User: The target is the EthD domain-containing protein from Verruconis gallopava.

Target sequence: MTVTVTVLYPPGKFDLDYYLNKHIPLVAKVWGPKGMKDWRVVKNGPGPDGADAPYQIACVITFDSAESLQAALTDPGSKEVFEDPKNYTDEVSRKAIFLAGETVASG

Starting minibinder: SEKEKLLKEIENELVFYLMVALFLAVLPQIRNSENFPEILKKFADSMKEETGIELPEELLEALKNGDEKKAKEILEKIQDKIEEKIEEVEQ

Model: All structures and binding effects discussed here are computed predictions, not measurements.

User: What happens when the binder changes from L to D at position 18?

Model: Predicted affinity increases greatly. L18, in the binder's first helix, packs against the target's F82 and F98. D18 keeps those contacts and adds a salt bridge to the target's R94, a plausible source of the gain. Binder L22 also reaches F98, while A25 leaves the target's A100. This variant becomes the template.

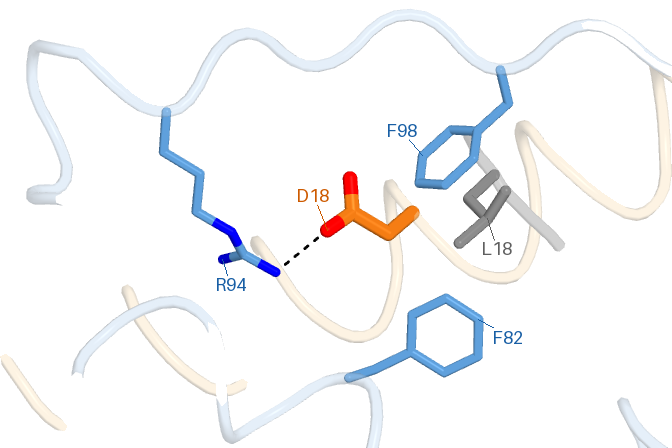
L to D at position 18 beside F82, R94 and F98, with the old side chain gray, the new one orange and target residues blue. Each close-up shows one of several predicted models, with close polar atoms joined by dashes; the text follows the consensus of the predictions, so the two can differ.

User: What about L to E at position 14 with E to Q at position 50?

Model: The variant is predicted to bind more tightly and becomes the template. E14 gives up leucine's packing on the target's E91 and R94. In the second helix, Q50 keeps glutamate's contact with target P76 and gains side-chain hydrogen bonds to the backbone of L73 and K79. An amide can donate to backbone carbonyls, which a carboxylate cannot, though neither replacement is tested alone. Binder D18 loses its salt bridge, so that pairing appears dispensable.

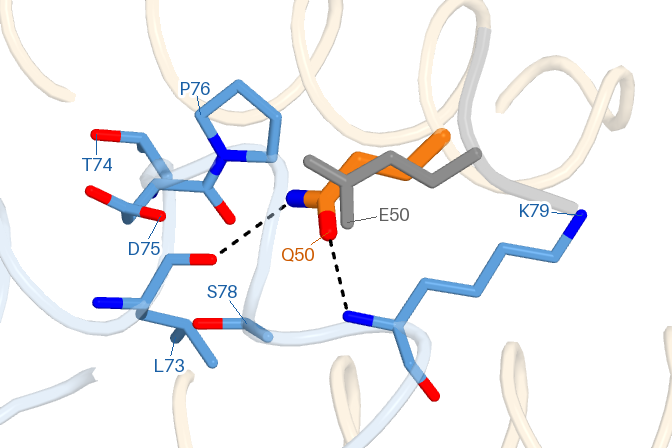
E to Q at position 50, with target L73, T74, D75, P76, S78 and K79.

User: And A to W at position 25?

Model: The predicted effect is strongly negative, so the template stays. A25 only grazes the target's strand at F98 to A100. W25 packs on A100, but binder V26 loses that contact, and binder E11 and V15 lose packing on the target's K86 and E83. The large ring may disturb how the helix sits.

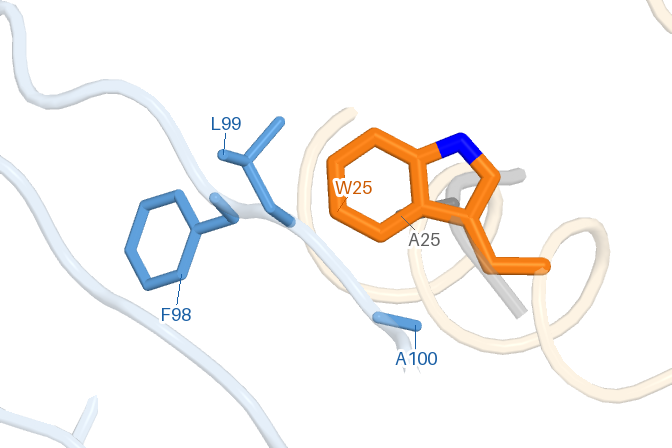
A to W at position 25, with target F98, L99 and A100.

User: How does E to R at position 11 fare with V to W at position 15?

Model: Predicted affinity decreases sharply, and the pair is dropped. E11 forms a salt bridge with the target's K86, whereas R11 finds no lasting partner. V15 rests on target F82 and E83; W15 rests on K79 and F82 instead, and binder D18 comes off F82. The lost charge pair, the added bulk or both could be responsible.

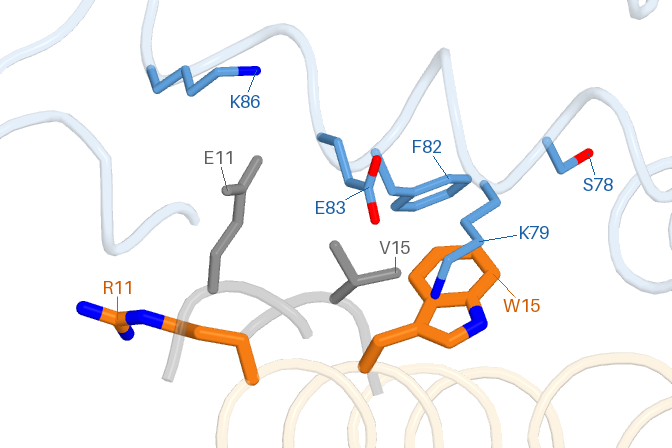
V to W at position 15 and E to R at position 11, with target S78, K79, F82, E83 and K86.

User: What does Q to R at position 50 do?

Model: This variant is predicted to bind much more weakly and is set aside. R50 still touches the target's P76, but the hydrogen bonds to the L73 and K79 backbone disappear. Arginine can donate hydrogen bonds too, so its length, or its positive charge near target K79, may be what suits the site poorly.

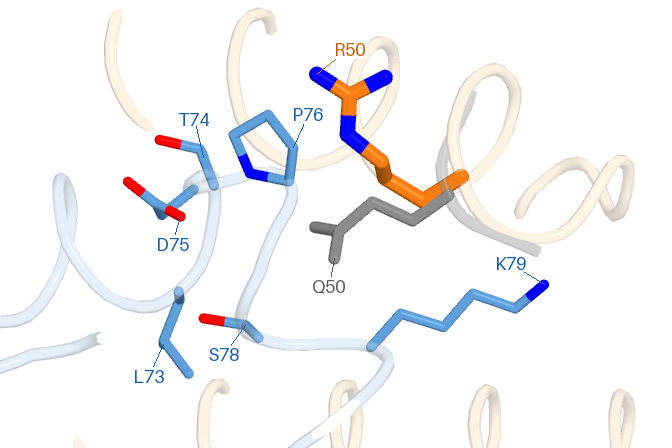
Q to R at position 50, with target L73, T74, D75, P76, S78 and K79.

User: Next is Q to M at position 29 with I to T at position 39.

Model: Predicted affinity is essentially unchanged, and the template stays. M29 packs on the target's V3 and A100, which glutamine only brushes. T39 keeps isoleucine's contact with target Q70 and adds a hydrogen bond. Meanwhile, binder V26 leaves A100 and Q50 loses its bond to L73, so gains and losses may cancel.

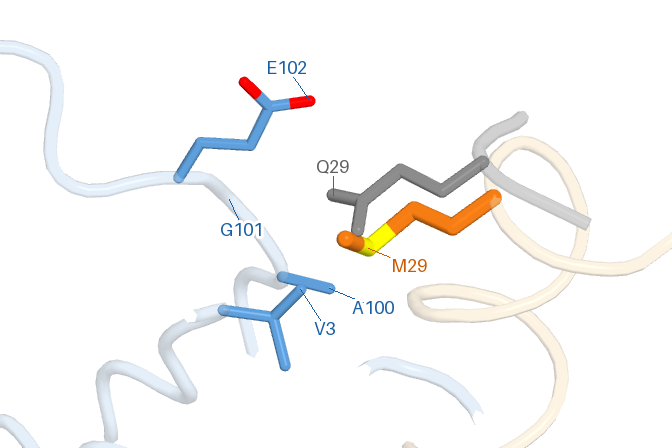
Q to M at position 29, with target V3, A100, G101 and E102.

User: What about M to I at position 19?

Model: The predicted effect is negative, so methionine remains. M19 packs on the target's F82, and I19 touches both F82 and L73. That added contact does not explain the decline. Possibly isoleucine, branched close to the backbone, fits less comfortably than flexible methionine.

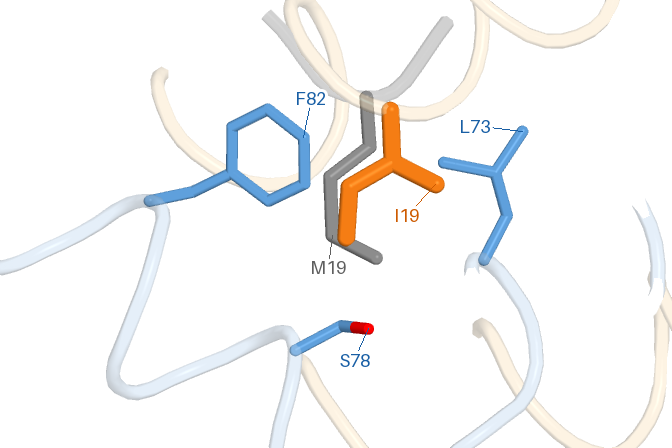
M to I at position 19, with target L73, S78 and F82.

User: And F to H at position 43?

Model: The variant is predicted to bind more weakly and is not kept. F43, in the second helix, lightly touches the target's L73 and T74, while H43 packs on both and on Q70. However, binder S46 and Q50 lose hydrogen bonds to the backbone of T74 and L73, respectively. Those losses, or a more polar ring beside leucine, may outweigh the closer packing.

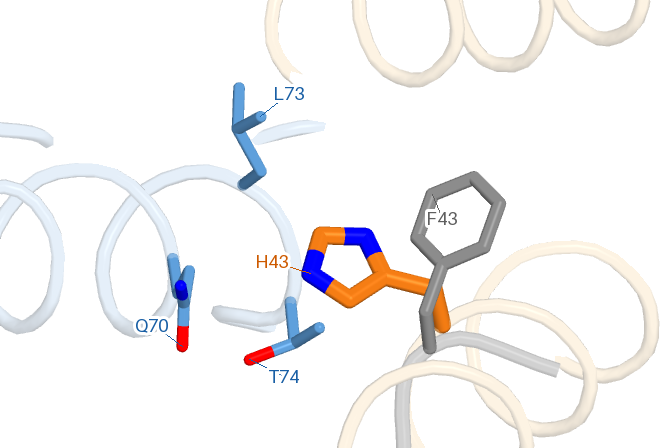
F to H at position 43, with target Q70, L73 and T74.

User: What comes of D to N at position 18 with Q to N at position 50?

Model: Predicted affinity decreases, and the template stands. N18 packs on the target's F82 and F98 as aspartate does, but lacks its charge. N50 keeps a main-chain hydrogen bond to target K79, yet loses the side-chain bonds and the P76 contact. Asparagine is probably too short there, though the lost charge may also contribute.

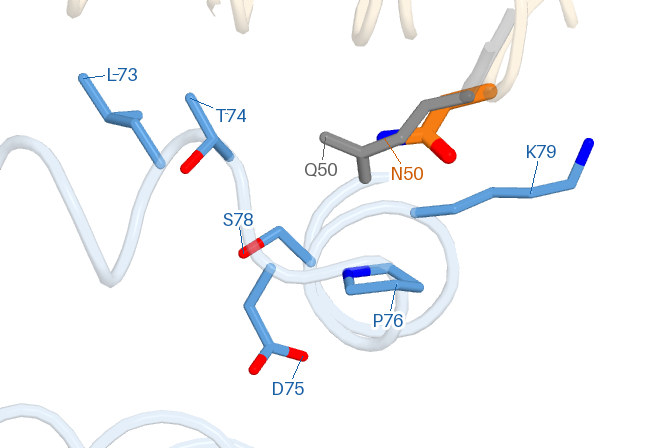
Q to N at position 50, with target L73, T74, D75, P76, S78 and K79.

User: How about Q to L at position 29 with E to K at position 90?

Model: The predicted effect is positive, making this the new template. L29 settles onto the target's V3, A100 and G101, a largely nonpolar patch that glutamine scarcely engages. In the binder's fourth helix, E90 lies near the like-charged target E91, and K90 turns that repulsion into a salt bridge. Both changes make chemical sense, but their shares cannot be separated.

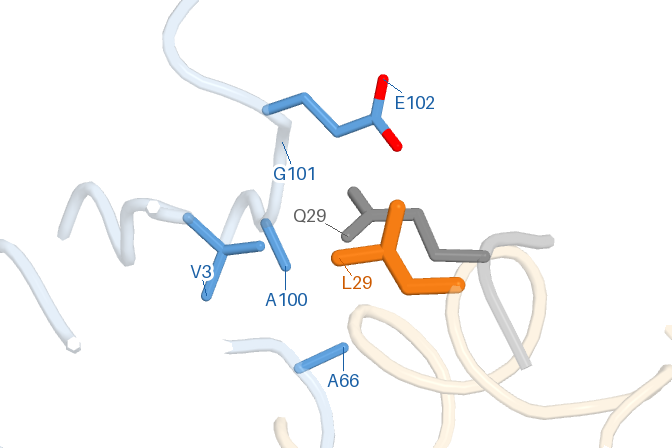
Q to L at position 29, with target V3, A66, A100, G101 and E102.

User: What about V to M at position 26 with Q to R at position 79?

Model: Predicted affinity increases, and both replacements enter the template. V26 packs on the target's L69, while the longer M26 also reaches Q70. Binder position 79 only skims target K95 as either residue. Binder Q50 also gains hydrogen bonds to the target's L73 and D75 backbone. The contacts point toward methionine, although it is not tested alone.

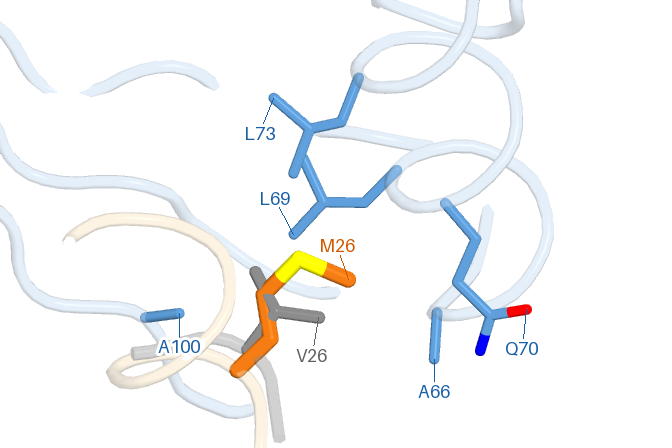
V to M at position 26, with target A66, L69, Q70, L73 and A100.

User: And M to L at position 19 with A to M at position 21?

Model: This pair is predicted to bind more weakly and is discarded. In this template M19 spans the target's L73 and F82, but L19 keeps only F82. M21 packs on target F98, which alanine hardly reaches. Binder I30 and F43 also lose their contacts with Q70 and L73, so loosening along that target helix may outweigh the added packing.

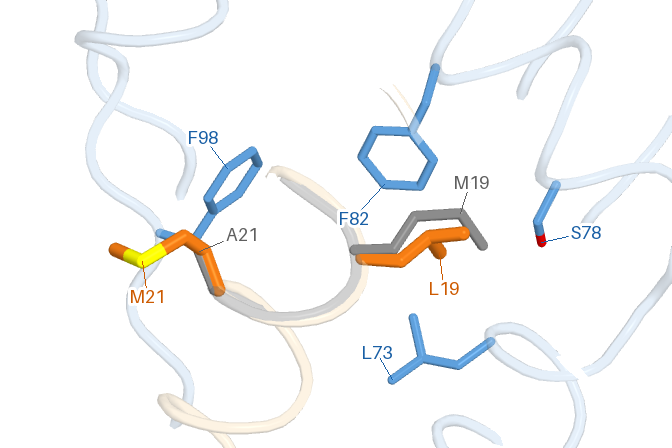
M to L at position 19 and A to M at position 21, with target L73, S78, F82 and F98.

User: What happens with E to R at position 14 and V to W at position 15?

Model: Predicted affinity decreases steeply, leaving the template in place. E14 has only marginal contact with the target's R94, and R14 makes no stable contact. W15 trades valine's contact with target E83 for S78 and K79, while staying on F82. The binder shifts, with D18 leaving F82 and F98, and L22 leaving V5. Both variants carrying W15 fare badly, which suggests crowding, though each also introduces an arginine.

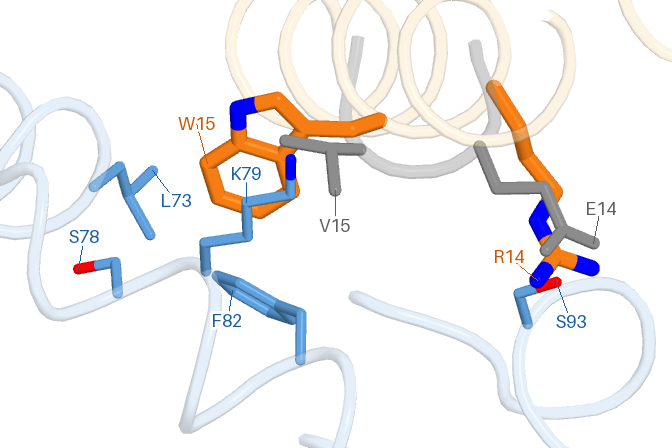
V to W at position 15 and E to R at position 14, with the old binder overlaid on the new pose and target L73, S78, K79, F82 and S93.

User: What does E to N at position 11 do?

Model: The predicted effect is neutral, so E11 stays. In this template it has only slight contact with the target's K86. N11 packs on and hydrogen-bonds to target E83, while binder I30 loses Q70. The new bond brings no net benefit, perhaps because water competes at this edge of the interface.

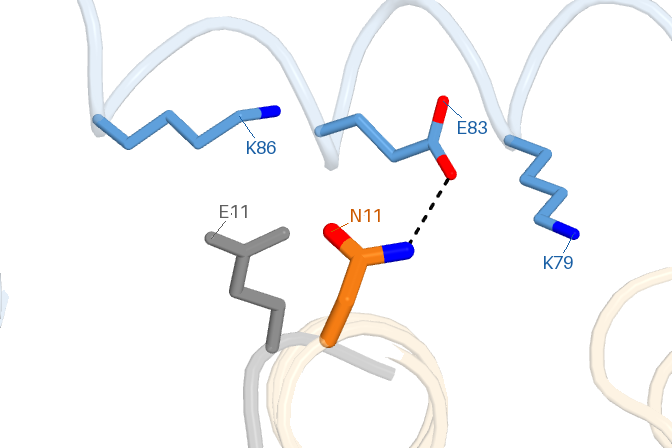
E to N at position 11, with target K79, E83 and K86.

User: And A to E at position 25 with E to N at position 83?

Model: The variant is predicted to bind about as tightly as the template and is not adopted. E25 packs on the target's L99 just as alanine does. Binder N83 gives up glutamate's salt bridge to target K95. That bridge may be worth little, unless E25 compensates for it.

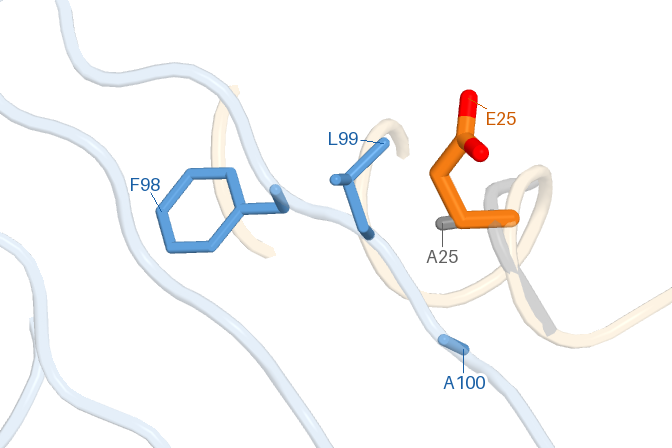
A to E at position 25, with target F98, L99 and A100.

User: What about E to L at position 14 with M to F at position 19?

Model: Predicted affinity holds about level, and the template is retained. L14 restores packing on the target's E91 and R94. F19 keeps methionine's contacts with L73 and F82 and adds S78 and K79. However, binder S46 and Q50 lose hydrogen bonds to the target backbone from L73 to D75, possibly offsetting the extra packing.

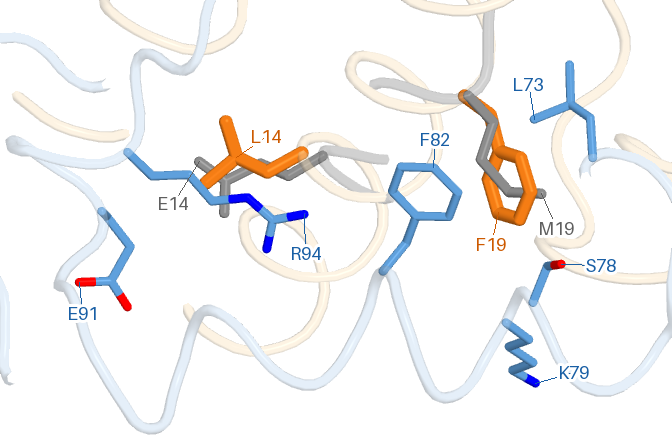
M to F at position 19 and E to L at position 14, with target L73, S78, K79, F82, E91 and R94.

User: Which design is best overall, and what does this target want from a binder?

Model: The best is the template carrying E14, D18, M26, L29, Q50, R79 and K90. It is predicted to bind far more tightly than the start, with a confidently modelled interface.

Final sequence: SEKEKLLKEIENEEVFYDMVALFLAMLPLIRNSENFPEILKKFADSMKEQTGIELPEELLEALKNGDEKKAKEILEKIRDKIEEKIEEVKQ

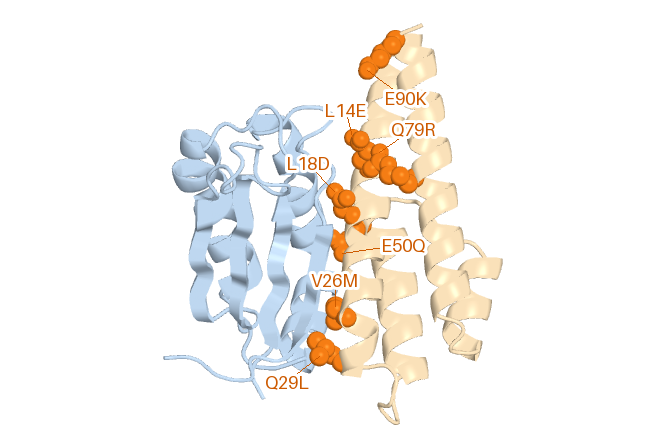
The final complex, with the target pale blue, the binder pale orange and side chains that differ from the start as orange spheres.

The predictions favor a first helix with medium-sized nonpolar side chains: V15 and M19 on the target's F82, L22 among V5, L73 and F98, M26 on L69 and Q70, and L29 on V3 and A100. The exception is position 18, where aspartate clearly beats leucine, even though its salt bridge to R94 does not persist.

In the second helix, they favor F43 beside target L73 and glutamine at position 50, whose neutral amide reaches the target's backbone. Lysine at position 90 complements target E91, though its support comes from a paired replacement.

They disfavor tryptophan at 25, isoleucine at 19, histidine at 43 and arginine at 50. Tryptophan at 15, leucine at 19 and asparagine at 50 are also suspect, on evidence from pairs. Extra contacts bring little predicted benefit when they cost the existing packing or the hydrogen bonds to the target's backbone.